A binder for this site on a VOC family protein has to suit a largely helical surface where charged and polar side chains lie beside small nonpolar patches. Covering nonpolar atoms is generally favourable, but a polar group that loses its water needs a new partner. The binder here is a nanobody, numbered sequentially along its chain rather than by an antibody scheme.

Target sequence: MTARAIALAPARDCGQGARVTTEPSIHPAPATPAPTTPAPTTPALRWQCVCFDSTDPRRIGSFWEQALGWRRTYDTDDEVVLEPPEGSREDGVSPDILFLRVPEQKSTKNRLHIDLRPTDQGAEVARLETLGAVRADVGQGDDQTWVVLADPDGNEFCVLRAFTDDELADG

Starting nanobody: QVQLVESGGGLVQPGRSLRLSCAASGYDFSYYAMAWYRQAPGKQRELVASIGPDGITNYADSVKGRFTISRDNGKNTVYLQMNSLKPEDTAVYYCNVYPTSYWGQGTQVTVSS

A model of the two together, with the target as the first chain:
Amino acid sequence: MTARAIALAPARDCGQGARVTTEPSIHPAPATPAPTTPAPTTPALRWQCVCFDSTDPRRIGSFWEQALGWRRTYDTDDEVVLEPPEGSREDGVSPDILFLRVPEQKSTKNRLHIDLRPTDQGAEVARLETLGAVRADVGQGDDQTWVVLADPDGNEFCVLRAFTDDELADG
Amino acid sequence: QVQLVESGGGLVQPGRSLRLSCAASGYDFSYYAMAWYRQAPGKQRELVASIGPDGITNYADSVKGRFTISRDNGKNTVYLQMNSLKPEDTAVYYCNVYPTSYWGQGTQVTVSS
């Protein structure tokens, strides 16, 4: 396997492609038929990005930028895009993260959340709290190995326990 | 273009105080956590203190109770008040847009009798 991943399409394609178009392009893409290829024997979908709705994409985008150490590759009042660091394990593998402006705030617990694996759970939770995360109670109880936090928009996510040295060595 | 400029370092006697400043420009300062790191000769750079956009702070155990980090979003400046300085605090102090690769050039603090 090569040391460098093949560059993947930027997450802005997901945000741009997923938004309702309000203004047609003066020069639309040509109406060339897609090349016909045999149907694949496996699914032909790629997880391009994860999108978060937000009332303030720049505020929430800066939280996640600092939380993950990812690159901000697109930055407007209505859309912020984060991509993995160049050359990282996630580069070319993990989906990008988009933050898209909406008028409404979160009103109930999310039914989808992110789990994060730290090298030191206590240190990373403290760091995330400095960035603006808060502890959240979604009914998980007190005897769990993970910590539930909410980001500045109230989206719940988990910080898992760190792997032990044996788990890292065992691969 | 992100720029961070530290100032306020110097040579001081043990038990004295210094205040470091970091002037930031080129980004939306008020949205980002800021940190002070230090690096003594022959040692790795270590986190000293951090402050979030909403003013939540965190400190290394070695400086708790002696150092105070603060920020002024109106002046795009982060500060480190260092009281009760010890020779062990001798280092180059760096400002950082935490945890990015944007660093200042550093300011030397030397605590010696």
């Amino acid at each position: 396997m090569t040391a460098r991943a093949i560059a993947l399409a930027p997450a802005r394609d997901c945000g741009q492609g997923a938004r309702v178009t309000t203004e047609p392009s003066i020069h639309p893409a040509p109406a060339t038929p897609a090349p016909t290829t045999p149907a694949p024997t496996t699914p032909a979908l790629r997880w391009q990005c994860v999108c978060f709705d937000s009332t303030d994409p720049r505020r929430i985008g800066s939280f996640w930028e600092q939380a993950l150490g990812w690159r901000r590759t697109y930055d407007t009042d209505d859309e912020v895009v984060l991509e993995p660091p160049e050359g990282s394990r996630e580069d070319g593998v993990s989906p990008d993260i988009l933050f898209l402006r909406v008028p409404e705030q979160k009103s109930t617990k999310n039914r989808l959340h992110i789990d994060l694996r730290p090298t030191d759970q206590g240190a990373e939770v403290a760091r995330l709290e400095t960035l603006g995360a808060v502890r959240a109670d979604v009914g998980q109880g007190d005897d769990q190995t993970w910590v539930v936090l909410a980001d500045p928009d109230g989206n719940e996510f988990c910080v898992l326990r760190a792997f032990t040295d044996d788990e890292l060595a065992d691969g | 273009q992100v720029q961070l400029v530290e100032s306020g370092g110097g040579l001081v006697q043990p038990g004295r105080s210094l205040r470091l400043s970091c002037a930031a420009s080129g980004y939306d300062f008020s949205y980002y956590a800021m940190a002070w790191y230090r690096q003594a000769p022959g040692k790795q750079r270590e986190l000293v203190a951090s402050i979030g956009p909403d003013g939540i702070t965190n400190y290394a155990d070695s400086v708790k109770g002696r150092f105070t980090i603060s920020r002024d979003n109106g002046k795009n400046t982060v500060y480190l008040q260092m009281n009760s300085l010890k020779p062990e605090d001798t280092a180059v102090y760096y400002c950082n847009v935490y945890p990015t690769s944007y660093w200042g050039q550093g300011t030397q603090v030397t605590v010696s009798s």

Every verdict on binding, like every structure, comes from computation rather than measurement. Each step edits the template, meaning the best design so far.

## Step 1: Y32F

Problem: Quick sanity check on Y32F in CDR1: gain, loss, or wash?

Solution: A predicted loss. Binder Y32 lies against target S62, E65 and Q66 and hydrogen-bonds to E65 and R72. Phenylalanine keeps the ring but lacks the hydroxyl, which suggests those bonds matter, though the variant cannot be placed reliably.

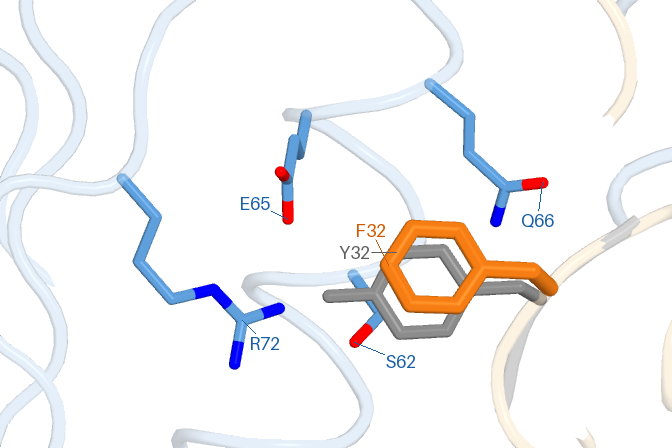
Y32F, with the old side chain gray, the new one orange, and target S62, E65, Q66 and R72 blue. Only one of the repeated predictions is pictured each time, with dashes for its possible hydrogen bonds; the text counts only contacts that most of the models share.

## Step 2: P53M

Problem: Briefly, what does P53M in CDR2 do to binding?

Solution: It is predicted to impair it. Binder P53 rests on target L131, a nonpolar match. Methionine is also nonpolar, but may fit less well or leave the loop looser. Its own contacts are uncertain.

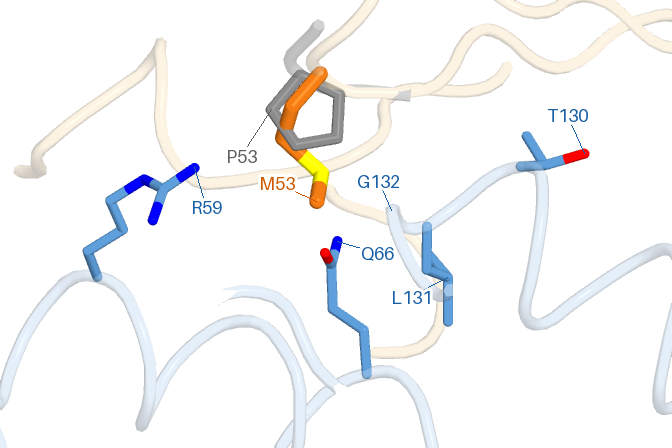
P53M beside target R59, Q66, T130, L131 and G132.

## Step 3: G52N

Problem: True or false: G52N in CDR2 makes the nanobody a weaker binder.

Solution: True, it is predicted to be weaker. Binder G52 only grazes target T130, and the asparagine variant has no dependable placement. There may be little room for a side chain here.

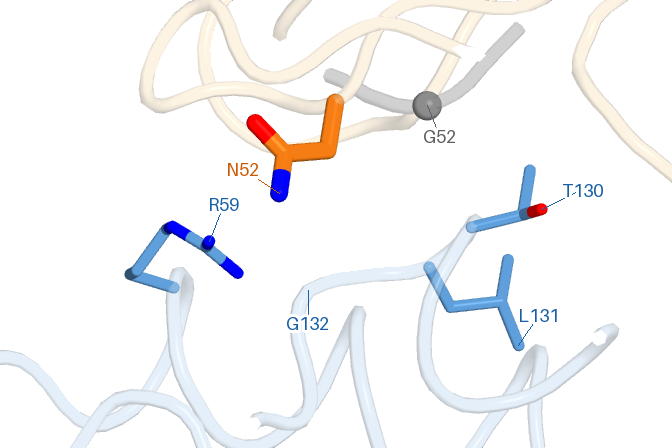
G52N with target R59, T130, L131 and G132.

## Step 4: Y31F

Problem: Suppose someone swaps in Y31F in CDR1. Is that an upgrade for binding?

Solution: No, a predicted downgrade. Binder Y31 leans on target R58 and R59. Phenylalanine could in principle do the same, and its position is unresolved, so these contacts do not explain the loss.

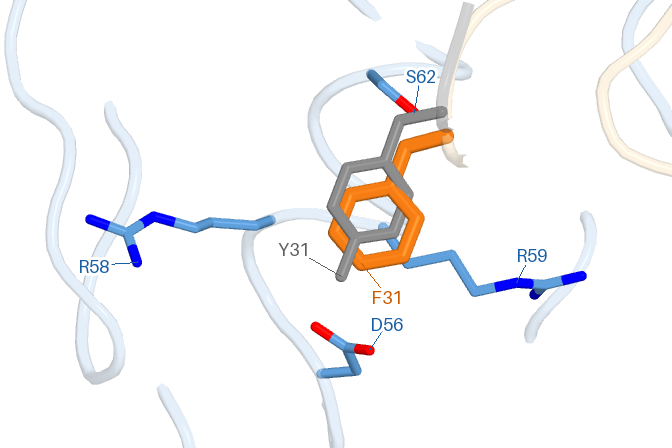
Y31F near target D56, R58, R59 and S62.

## Step 5: Y32G

Problem: Is Y32G a gain, a loss, or a wash?

Solution: A computed loss. Glycine removes both the ring that covers target S62, E65 and Q66 and the hydroxyl suited to E65 and R72. No trustworthy arrangement emerges, and the starting design remains the template.

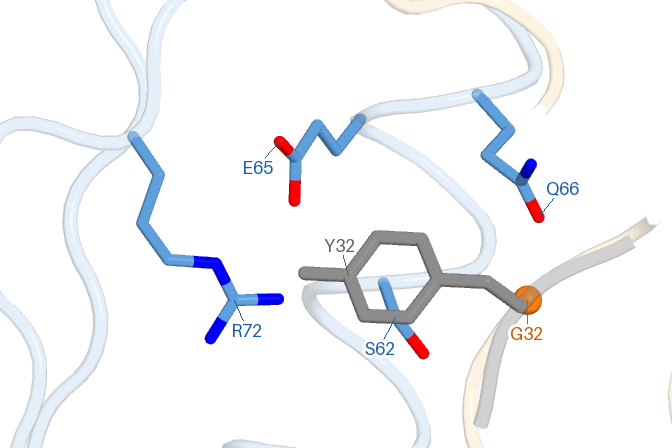
Y32G, laid onto the earlier design's pose, with target S62, E65, Q66 and R72.

## Step 6: P99F

Problem: In brief, how does P99F in CDR3 affect binding?

Solution: It greatly improves predicted binding. Binder P99 touches target Q66, whereas F99 lies against target R127. Elsewhere, binder Y31 gains a hydrogen bond to target D56. An aromatic ring suits arginine's flat, charged end, but removing proline may also let the loop settle differently. P99F joins the template.

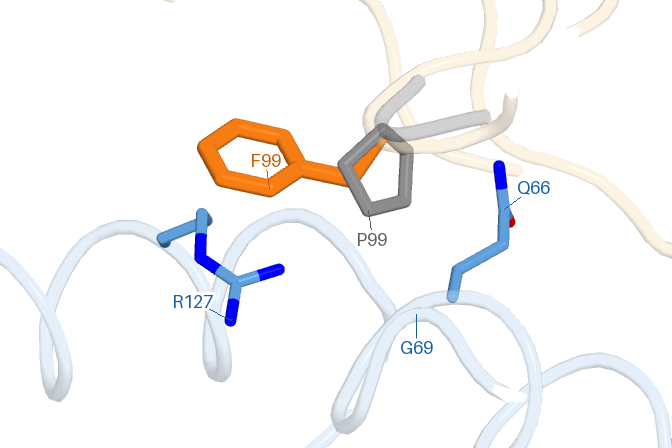
P99F with target Q66, G69 and R127.

## Step 7: G52L

Problem: True or false: G52L weakens binding.

Solution: True, and by a large predicted margin. Where glycine just brushes target T130, leucine adds a bulky, branched group. Crowding is plausible, though the modelled complex is too uncertain to show it.

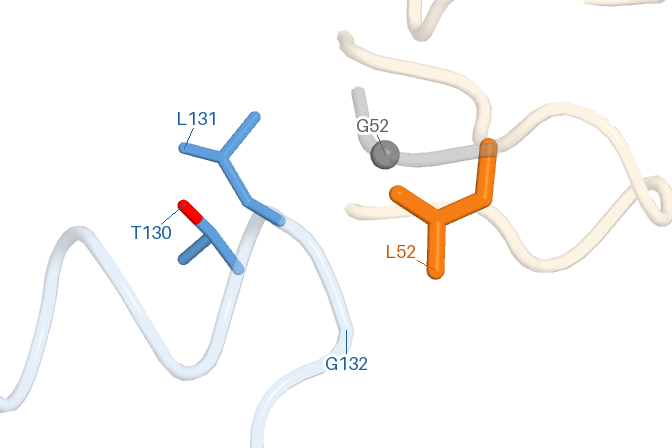
G52L beside target T130, L131 and G132.

## Step 8: G52S

Problem: Suppose G52S goes in instead. Is that an upgrade?

Solution: No, a large predicted downgrade. Serine is small and could in principle hydrogen-bond to target T130, which glycine hardly reaches, yet no credible docking results. Even modest bulk appears unwelcome.

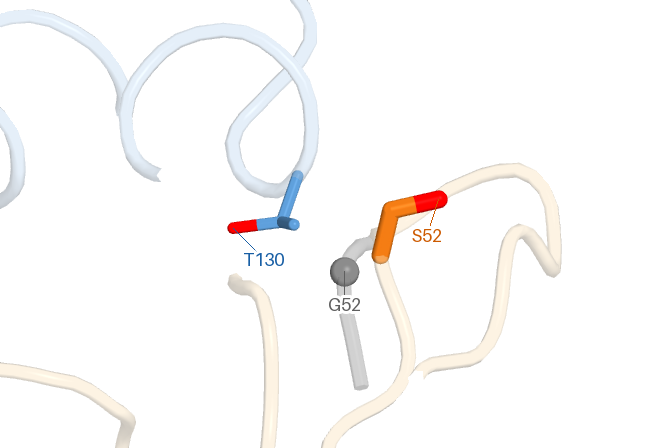
G52S next to target T130.

## Step 9: I56M

Problem: A quick check on I56M in CDR2: gain, loss, or wash?

Solution: A predicted wash. Binder I56 sits against target T130, and methionine keeps that contact while also reaching target E129. The cost of ordering a more flexible chain may cancel any benefit. The template keeps I56.

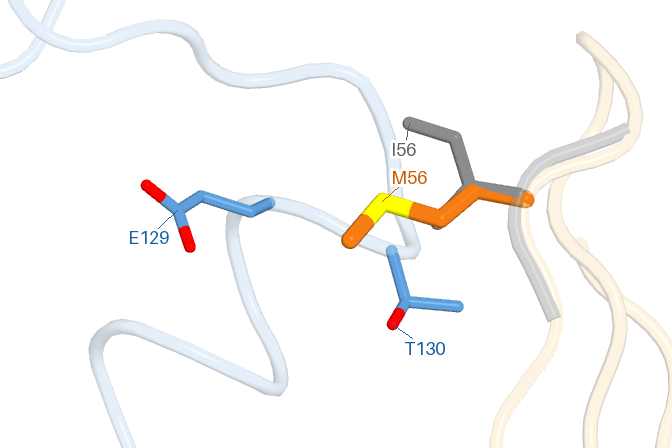
I56M with target E129 and T130.

## Step 10: Y32N

Problem: Briefly, what does Y32N mean for binding?

Solution: It severely impairs predicted binding. Asparagine touches and hydrogen-bonds to target Q66, but gives up tyrosine's contacts with target S62, E65 and R72. The backbone bond from binder Y31 to target S62 also disappears. A short polar group apparently cannot replace tyrosine's reach and breadth.

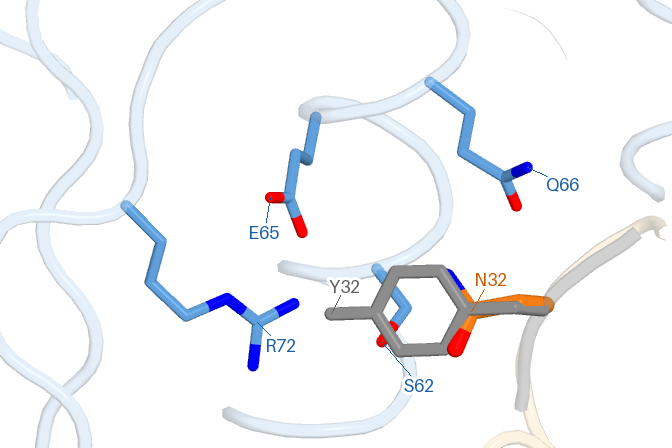
Y32N among target S62, E65, Q66 and R72.

## Step 11: Y31N

Problem: True or false: Y31N loosens the nanobody's hold on the target.

Solution: True, the computed hold is far weaker. In this template, binder Y31 covers target R58 and R59, hydrogen-bonds to D56, and bonds through its backbone to S62. Asparagine is probably too short to do all this, although its contacts cannot be assigned.

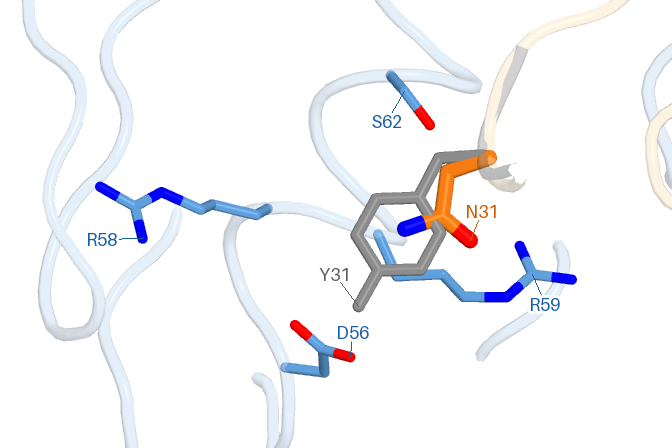
Y31N, laid onto the earlier design's pose, with target D56, R58, R59 and S62.

## Step 12: D54Y

Problem: Suppose CDR2 takes D54Y. Is binding upgraded?

Solution: No, the prediction is more of a wash. Binder D54 forms a salt bridge with target R59, while tyrosine instead rests on target G132 and P152. The new packing may offset the lost charge pair, or neither may contribute much. D54 stays.

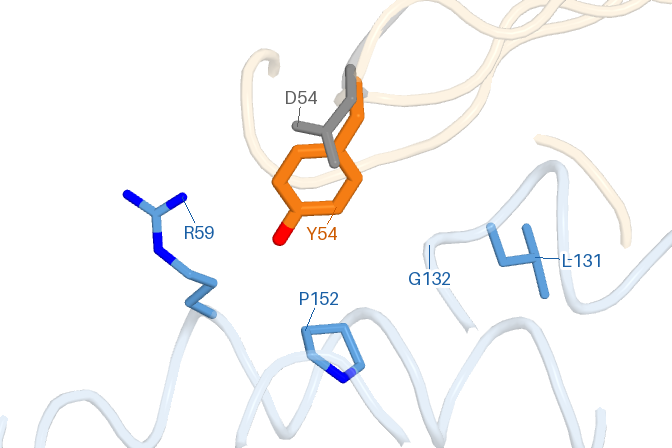
D54Y near target R59, L131, G132 and P152.

## Step 13: P53V

Problem: Gain, loss, or wash for P53V?

Solution: A predicted loss. Proline sits against target L131, whereas valine only skims T130 and L131. Since methionine also loses ground, nonpolar character alone seems insufficient, and proline's shape or backbone restraint probably matters.

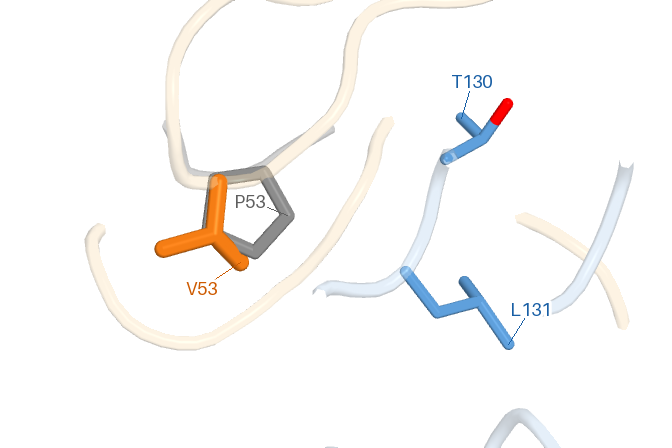
P53V beside target T130 and L131.

## Step 14: G52A

Problem: In short, what does G52A do to binding?

Solution: It sharply impairs predicted binding. Alanine adds just a methyl group near target T130, yet this variant too lacks a reliable placement. Glycine's faint contact cannot explain such sensitivity. The loop may need either the empty space or backbone angles that other residues adopt poorly.

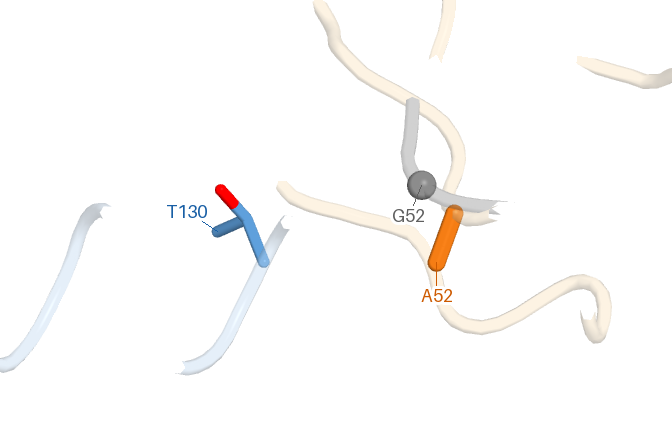
G52A next to target T130.

## Step 15: F99Q

Problem: True or false: F99Q makes the nanobody a weaker binder.

Solution: True, according to the prediction. Glutamine keeps phenylalanine's contact with target R127 and adds one with target Q66, so the contacts alone do not explain the decline. The ring may fit better in this template, which keeps F99.

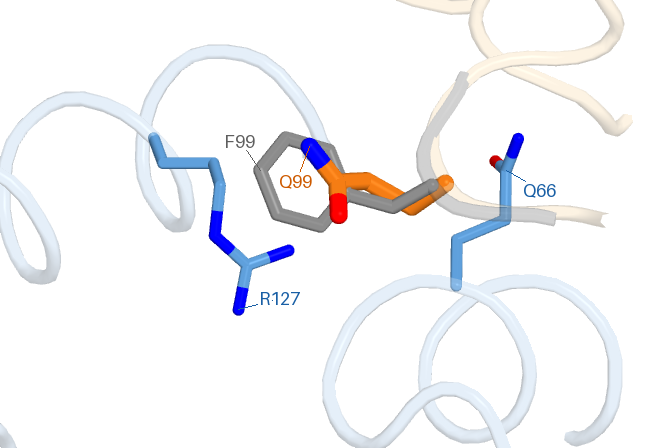
F99Q with target Q66 and R127.

## Step 16: S50L

Problem: Suppose someone swaps in S50L in CDR2. Is that an upgrade?

Solution: Yes, a predicted upgrade. Serine scarcely meets target T130, while leucine presses against it, plausibly covering the threonine's methyl group. Binder N58 now also meets T130, and binder Y98 gains packing against target Q66, so the benefit may extend beyond leucine's own contact. S50L joins P99F in the template.

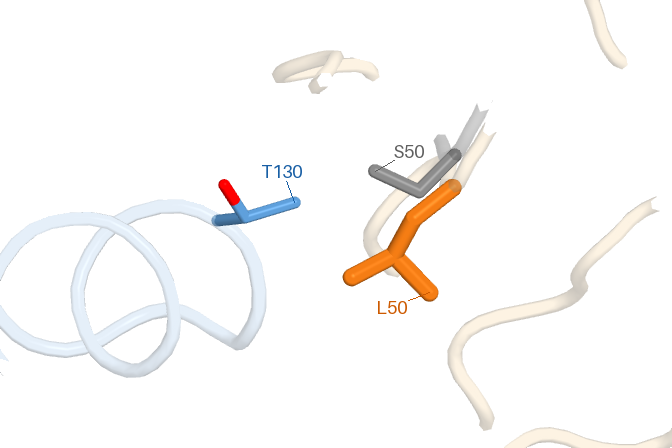
S50L beside target T130.

## Step 17: F99Q with L50 present

Problem: Quick sanity check on F99Q in this template: gain, loss, or wash?

Solution: A predicted gain. With L50 present, binder F99 lies against target Q66 rather than R127, and glutamine keeps the Q66 contact. An amide may suit that polar neighbour better than a ring does, though no hydrogen bond from Q99 appears. The templates here and in step 15 differ only by S50L, so the edit's effect depends on binder position 50. Q99 is carried forward.

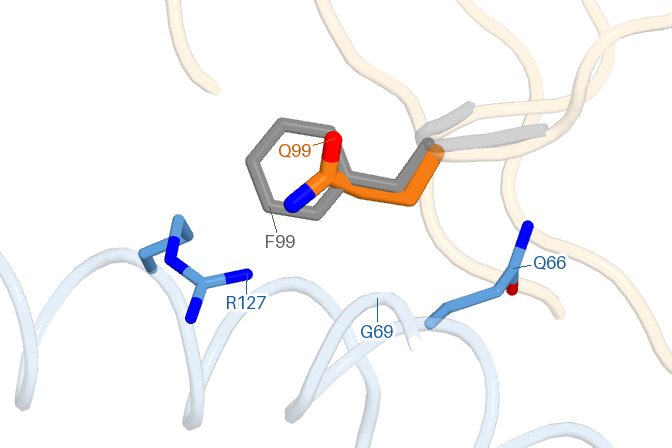
F99Q with target Q66, G69 and R127.

## What this target wants

The best design overall carries S50L and P99Q relative to the start. Its predicted binding is far better, and its interface is modelled with confidence.

Final nanobody: QVQLVESGGGLVQPGRSLRLSCAASGYDFSYYAMAWYRQAPGKQRELVALIGPDGITNYADSVKGRFTISRDNGKNTVYLQMNSLKPEDTAVYYCNVYQTSYWGQGTQVTVSS

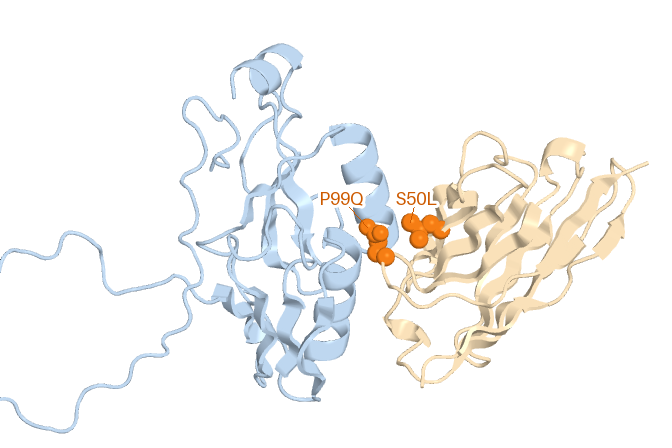
The whole final complex, with the target pale blue, the binder pale orange, and the changed side chains L50 and Q99 as orange spheres.

In CDR1, the predictions favor tyrosines at binder positions 31 and 32, each offering a broad ring and a hydroxyl. Y31 covers target R58 and R59 and bonds to D56, while Y32 spans target S62, E65 and Q66 and bonds to E65 and R72. Target Q66 also bonds to the backbones of binder A33 and Y98, and Y98 further contacts target L131 and hydrogen-bonds to R127. Neither A33 nor Y98 is tested by an edit.

Around target T130 and L131, the predictions favor close nonpolar packing, with leucine at binder position 50, proline at 53 and glycine left at 52. Binder positions 54 and 56 look more tolerant, on the evidence of one edit each. At binder position 99, the favored side chain is phenylalanine with S50 but glutamine with L50.

The predictions argue against stripping the hydroxyl or ring from Y31 or Y32, adding a side chain at binder position 52, or replacing P53. They also show that reaching more target residues need not help, and that an edit rejected on one template can be worth retrying on another.